Binder substitutions against an Rpn family nuclease

The target is an Rpn family recombination-promoting nuclease/putative transposase from Bacillota, possibly a single domain of it.

Target sequence: MLGVEYQSTIDQKMVVRTRIYEMLDYYNQLISGRKKLMPNIMIVFYAGSSFWKAPQRLQEMMDKSKSMEKYYNDWKYFFVDIKEIDTTKIKNSQVRYLVEAVQGLYEGSKRINDENR

Starting binder sequence: QDLVTVDLPFNFDFELIDGGKVRVDVFVTVTVPPSLVDNLRRNIRLIREIVKPLVKDILNPPVRRRRRRRRQ

All structures here are computer models, and every binding outcome is predicted from them rather than measured.

1. The binder's Asp13 grazes the target's Met38, and its Val24, on the second strand, rests on the target's Ile41 and Ile43. Does changing aspartate 13 to asparagine and valine 24 to glutamate sacrifice predicted binding strength? Yes, a great deal of it, and the starting design remains the current lead. The mutant has no reliable modelled position on the target. A charge forced against two isoleucines is a plausible cause, though neither substitution is tested alone.

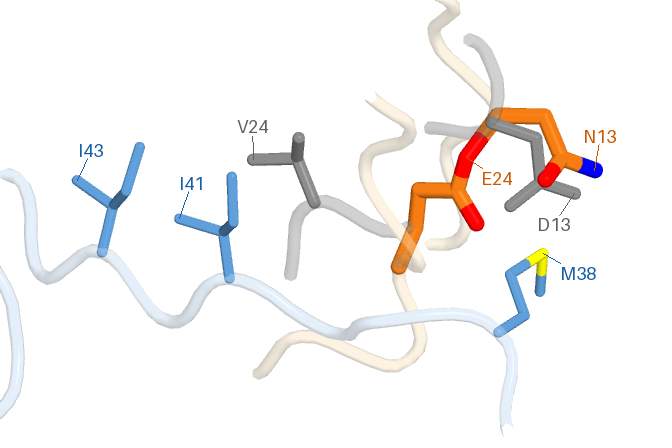
Valine 24 to glutamate and aspartate 13 to asparagine, laid onto the earlier pose, with old side chains gray, new ones orange and the target's Met38, Ile41 and Ile43 blue. Dashes in these pictures mark polar contacts in a single prediction; the text goes by what most predictions agree on, which may be fewer bonds.

2. The binder's helical Leu59 lies against the target's Ile43. Should you expect leucine 59 to methionine to leave binding intact, or change it? It is predicted to leave it intact. Methionine reaches the target's Ile41 as well as Ile43, and the binder's Asp25 meets the target's Tyr21. One hydrophobic side chain seems to serve as well as the other, and the current lead stands.

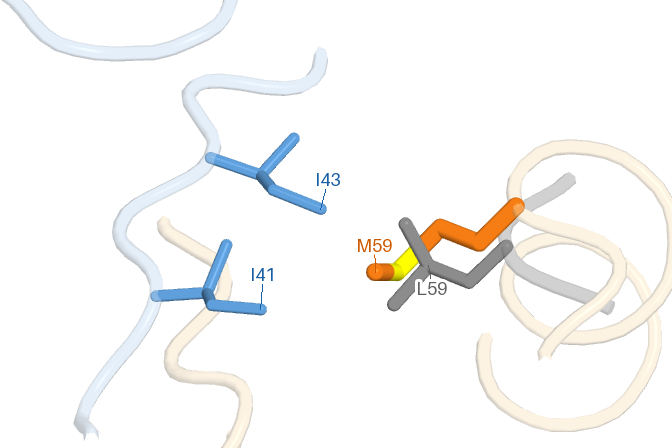
Leucine 59 to methionine, with the target's Ile41 and Ile43.

3. The binder's Asp25, on the second strand, pairs its backbone with the target's Ile41 and Ile43, hydrogen-bonds to Asn40 and touches Met42. It also lies near the target's own Asp25. Is predicted binding diminished in the aspartate 25 to threonine mutant? No, it is enhanced, and this becomes the current lead. Threonine keeps the pairing and both other contacts and adds a backbone hydrogen bond with Asn40, which the binder's Arg23 now touches too. Relief of repulsion between the aspartates probably helps, as may threonine's preference for strands.

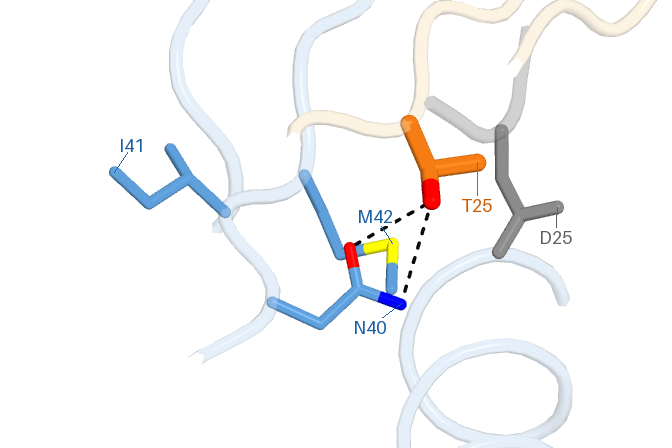
Aspartate 25 to threonine, with the target's Asn40, Ile41 and Met42.

4. The binder's Asp7, on the first strand, forms a salt bridge with the target's Arg17 but sits near its like-charged Asp11. The binder's helical Ile50 brushes the target's Val95. If you tried aspartate 7 to glutamine with isoleucine 50 to tryptophan, what would you anticipate? Essentially no change in predicted binding, so neither is kept. Glutamine hydrogen-bonds to Arg17 and touches the target's Met14, while tryptophan meets its Leu98. The binder's Pro9 gains the target's Leu2, but the binder's Thr5 loses its hydrogen bond to the target's Thr9 backbone. Gains and losses may cancel.

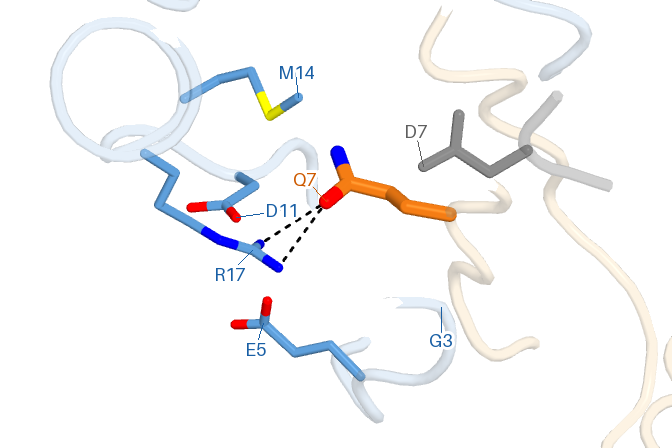
Aspartate 7 to glutamine, with the target's Asp11, Met14 and Arg17 among the residues drawn.

5. The binder's Asp7 bridges to the target's Arg17, while its helical Ile47 makes no lasting contact. What verdict would you give aspartate 7 to glutamine with isoleucine 47 to valine? Neutral: predicted binding is flat, and the current lead stays. Glutamine again meets the target's Met14 and Arg17, the binder's Thr5 again loses its hydrogen bond, and valine stays clear of the target. Losing the salt bridge may be offset by escaping the target's Asp11.

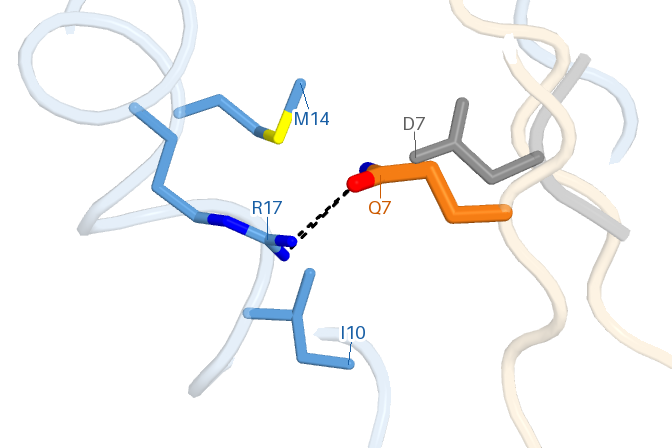
Aspartate 7 to glutamine, with the target's Ile10, Met14 and Arg17.

6. The binder's Leu59 still leans on the target's Ile43. Does leucine 59 to isoleucine sacrifice predicted binding strength? No, strength is preserved, and the current lead is unchanged. Isoleucine makes the same contact, which suggests that exact side-chain shape matters little here.

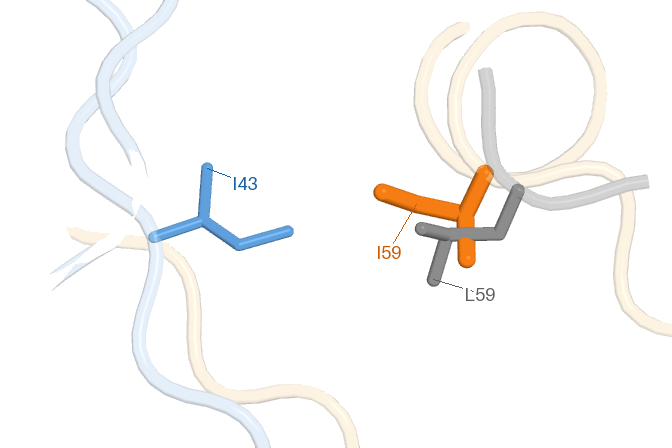
Leucine 59 to isoleucine, with the old binder laid onto the new pose beside the target's Ile43.

7. The binder's Leu3, in a loop, skims the target's Tyr6, and its helical Leu46 has no regular target partner. Should you expect leucine 3 to phenylalanine with leucine 46 to glutamine to leave binding intact, or change it? The prediction leaves it intact, and neither is adopted. Phenylalanine only brushes the target's Gln7 and Thr9, and glutamine finds no partner. Both positions appear peripheral.

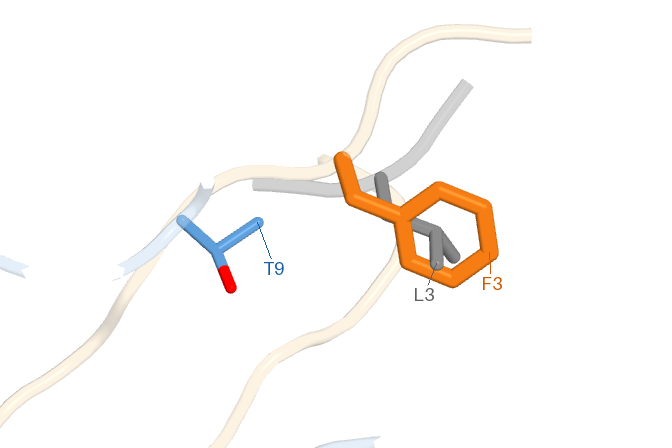
Leucine 3 to phenylalanine, with the old binder laid onto the new pose beside the target's Thr9.

8. The binder's Leu3 has only its faint contact with the target's Tyr6. Is predicted binding diminished in the leucine 3 to alanine mutant? No, it is undiminished, and the current lead holds. Alanine grazes the target's Gln7, and the binder's Thr31 gains a backbone hydrogen bond with the target's Tyr106. Bulk at position 3 seems dispensable.

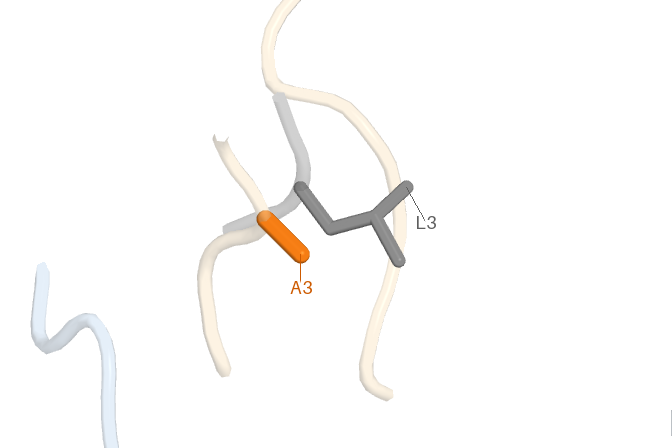
Leucine 3 to alanine, with the old binder laid onto the new pose and no target residue near enough to draw.

9. The binder's helical Leu40 makes no consistent contact with the target. If you tried leucine 40 to arginine, what would you anticipate? A decline in predicted binding, so the substitution is dropped. Arginine makes no consistent contact either, leaving the result unexplained by the interface. One possibility is that leucine supports the binder's own fold.

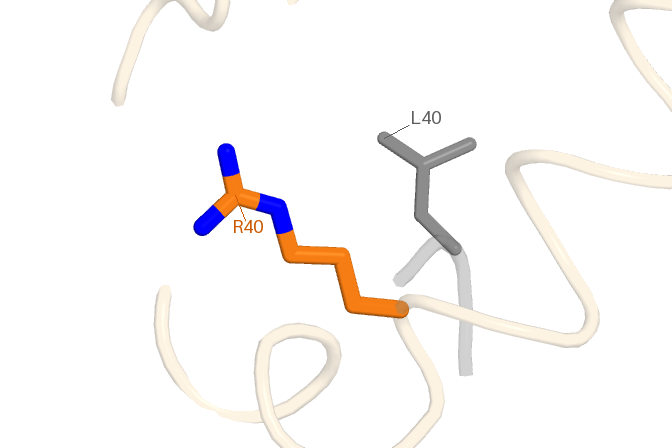
Leucine 40 to arginine, with the old binder laid onto the new pose and no target residue in range.

10. The binder's helical Leu36 also lacks a lasting target contact. What verdict would you give leucine 36 to methionine? Neutral: computed binding is flat, and the current lead remains. Methionine likewise stays off the target, and as a similarly sized hydrophobic residue it probably disturbs little.

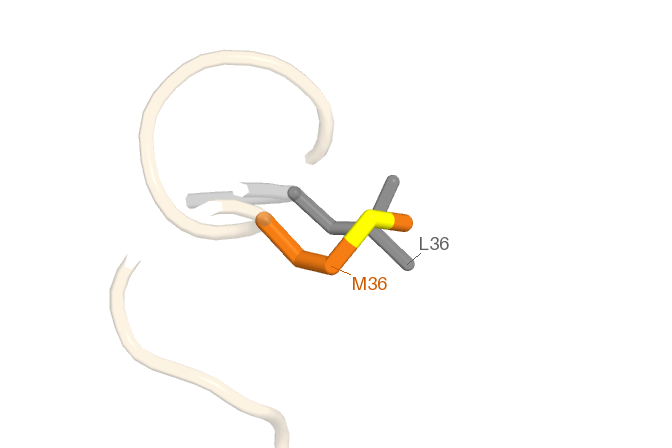
Leucine 36 to methionine, with the old binder laid onto the new pose and no target residue close by.

11. The binder's Thr5, on the first strand, hydrogen-bonds to the target's Thr9 backbone, and its helical Val55 touches the target's Phe45. Does threonine 5 to isoleucine with valine 55 to isoleucine sacrifice predicted binding strength? No, strength is preserved, though neither is kept. The binder's Ile5 lies against the target's Thr9 and Ile10, while its Ile55 just reaches the target's Ile43. The binder's Val26 and Ile58 also lose contact with Phe45. New hydrophobic contact at position 5 may compensate.

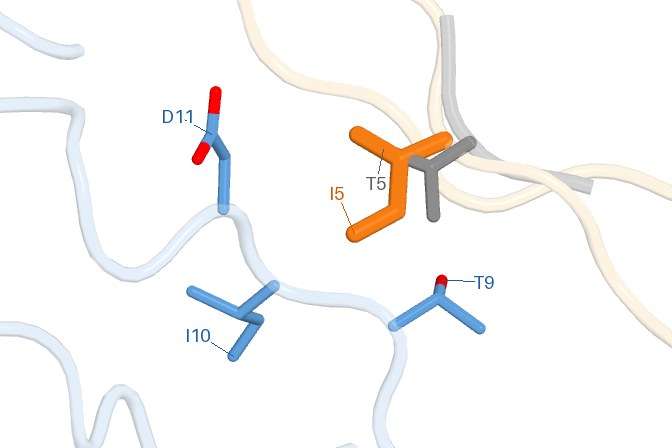
Threonine 5 to isoleucine, with the old binder laid onto the new pose beside the target's Thr9, Ile10 and Asp11.

12. The binder's helical Leu54 nestles against the target's Phe45 and Ile85. Should you expect leucine 54 to glutamate to leave binding intact, or change it? It is predicted to change it for the worse, and the current lead stays. Glutamate touches both residues and the target's Val80. The binder's Val26, Val55 and Ile58 lose Phe45, while its Ile50 gains the target's Phe45 and Val99 and its Val30 gains Ala47. The likely cost is stripping water from a carboxylate in hydrophobic surroundings.

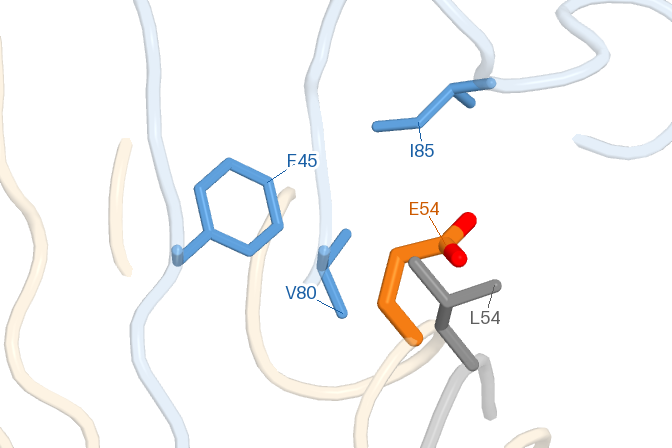
Leucine 54 to glutamate, with the target's Phe45, Val80 and Ile85.

13. On the binder's second strand, Val26 touches the target's Phe45, and Thr31 touches the target's Ser8 and pairs its backbone with Ala47. Is predicted binding diminished with valine 26 to alanine and threonine 31 to proline? No, it is undiminished, and the current lead stands. Alanine still reaches Phe45. Proline, lacking an amide hydrogen, gives up the pairing but rests on the target's Tyr46, Ala47 and Gly48, and the binder's Val30 settles against Ala47. At the strand's end, packing may stand in for pairing.

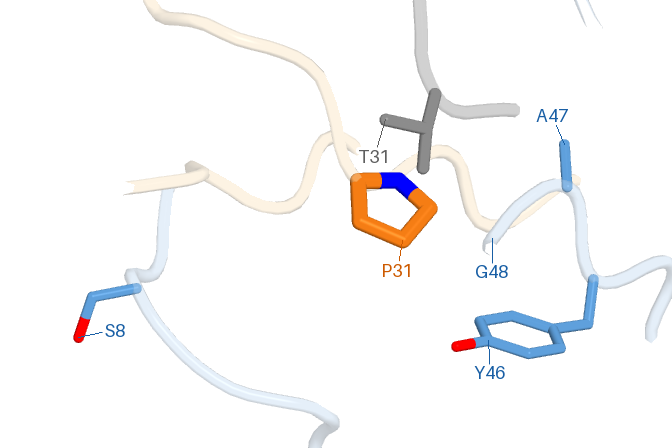
Threonine 31 to proline, with the target's Ser8, Tyr46, Ala47 and Gly48.

14. The binder's Asp2, in a loop, has no stable target contact, and its Leu59 touches the target's Ile43. If you tried aspartate 2 to glutamate with leucine 59 to valine, what would you anticipate? Essentially no change in predicted binding, so neither is retained. Glutamate remains unengaged and the shorter valine scarcely reaches Ile43, suggesting that this contact contributes little.

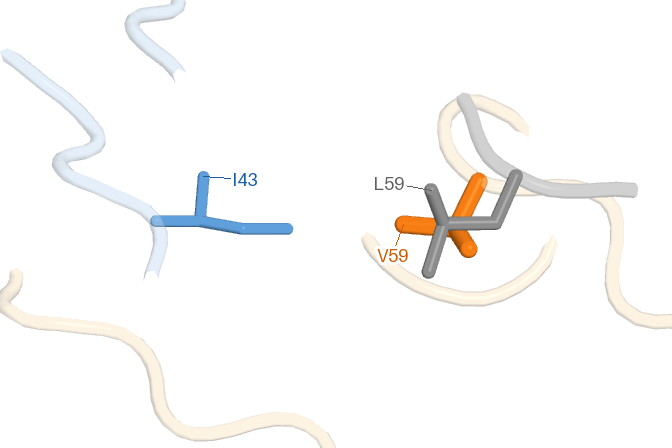
Leucine 59 to valine, with the old binder laid onto the new pose beside the target's Ile43.

15. The binder's Phe27 lies against the target's Thr18, Tyr21 and Met42 and pairs its backbone with Ile43 and Phe45. Further along that strand, the binder's Val30 grazes the target's Ala47. What verdict would you give phenylalanine 27 to leucine with valine 30 to leucine? Neutral: predicted binding is flat, and the current lead remains. Leu27 keeps the pairing but shifts its side chain to the target's Met14, and Leu30 sits more firmly on Ala47. The binder's Asp7 also moves clear of the target's Asp11. The ring may be dispensable, or these gains may mask its loss.

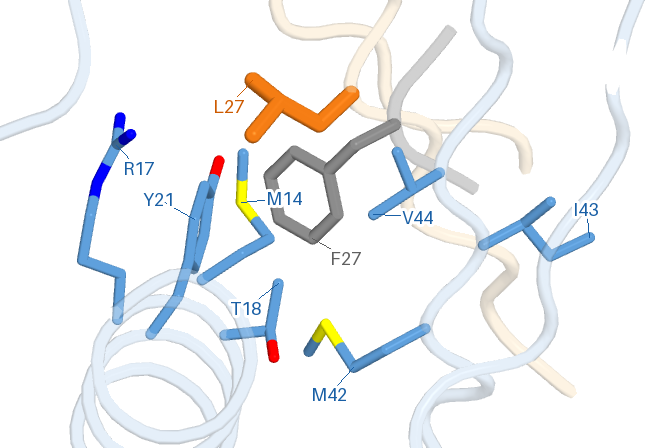
Phenylalanine 27 to leucine, with the target's Met14, Thr18, Tyr21 and Met42 among the residues drawn.

16. On the same strand, the binder's Thr29 pairs its backbone with the target's Phe45 and Ala47 and touches Tyr46, while the binder's Val30 skims Ala47. Does threonine 29 to valine with valine 30 to phenylalanine sacrifice predicted binding strength? No, strength improves, and this mutant becomes the current lead. Val29 keeps threonine's contacts and adds the target's Trp52, and Phe30 lies against Ala47. A methyl in place of a hydroxyl plausibly suits the aromatic neighbours, and the ring may cover more surface, but neither substitution can be credited separately.

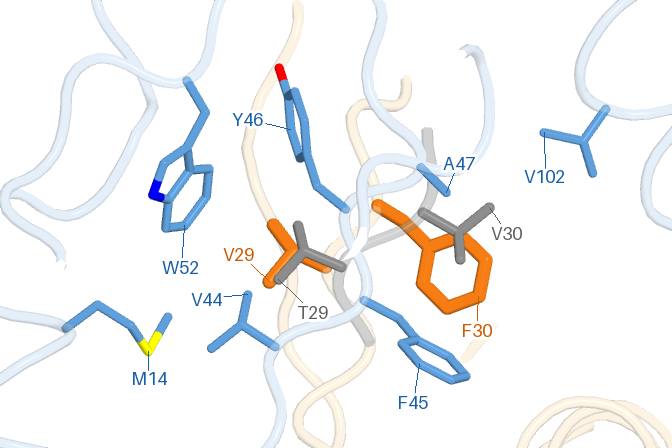
Threonine 29 to valine and valine 30 to phenylalanine, with the target's Phe45, Tyr46, Ala47 and Trp52 among the residues drawn.

17. The binder's Thr5 touches the target's Thr9 and hydrogen-bonds to its side chain and backbone. The binder's helical Ile44 has no persistent target contact. Should you expect threonine 5 to valine with isoleucine 44 to arginine to leave binding intact, or change it? It is predicted to leave it intact, and neither is kept. Valine still touches Thr9 but cannot make those hydrogen bonds, which therefore look optional. Arginine stays off the target.

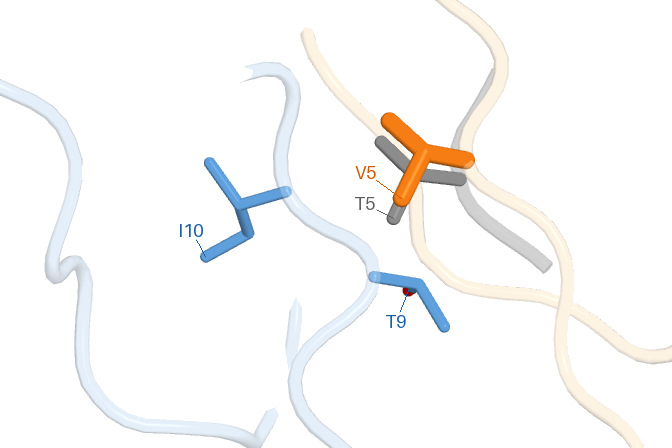
Threonine 5 to valine, with the target's Thr9 and Ile10.

18. The binder's Leu3 now brushes the target's Gln7 and Thr9. Is predicted binding diminished in the leucine 3 to valine mutant? No, it is undiminished, and the current lead holds. Valine has no lasting target contact, and the binder's Thr25 loses its backbone hydrogen bond with the target's Asn40. Neither interaction appears essential.

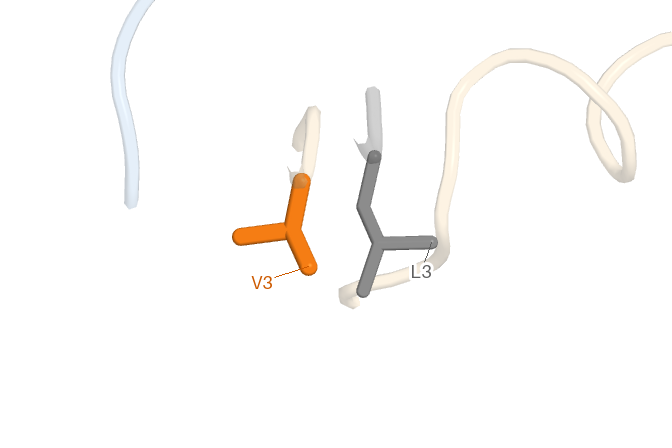
Leucine 3 to valine, with no target residue near enough to draw.

19. The binder's helical Val55 rests on the target's Phe45. If you tried valine 55 to serine, what would you anticipate? Essentially no change in predicted binding, so the current lead stays. Serine still touches Phe45, and the binder's Asp57 gains the target's Ile90 and Lys91, while the binder's Thr25 again loses its backbone hydrogen bond with the target's Asn40. Position 55 may lie far enough toward the rim to accept a small polar group.

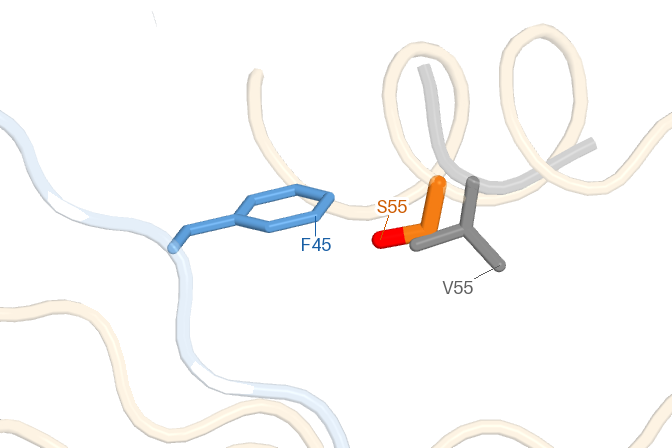
Valine 55 to serine, with the target's Phe45.

The best design overall is mutant 16, which carries aspartate 25 to threonine, threonine 29 to valine and valine 30 to phenylalanine. It is predicted to bind far better than the starting design, with a confidently modelled interface.

Final binder sequence: QDLVTVDLPFNFDFELIDGGKVRVTVFVVFTVPPSLVDNLRRNIRLIREIVKPLVKDILNPPVRRRRRRRRQ

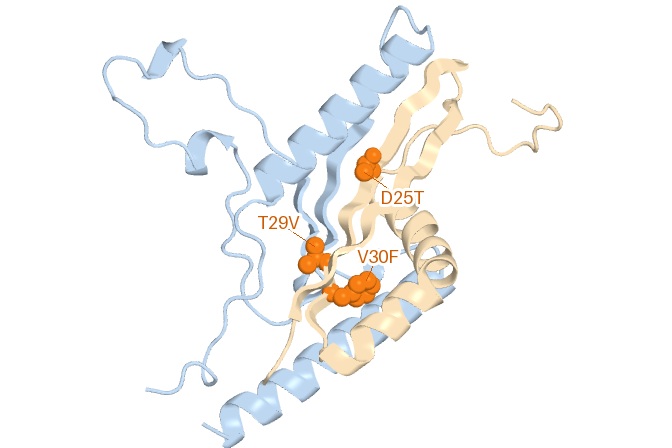
The whole final complex, with the target pale blue, the binder pale orange and the side chains that differ from the start as orange spheres.

The predictions favor a binder whose strand, at positions 23 to 29, pairs backbone to backbone with the target from Pro39 to Ala47. Along it they favor valine at 24 against the target's Ile43, uncharged threonine at 25 near the target's Asp25, and a hydrophobic residue at 27. Valine at 29 and phenylalanine at 30 are favored as a pair, beside the target's Tyr46, Ala47 and Trp52. The binder's helix covers the target's Phe45 and its hydrophobic neighbours, with leucine favored at 54, while binder positions 3, 5, 7, 55 and 59 tolerate some variation.

The predictions argue against an acidic side chain at binder position 25 or 54, and probably at 24, although that one is tested only alongside another substitution. They also disfavor arginine at binder position 40, even though it makes no lasting contact with the target.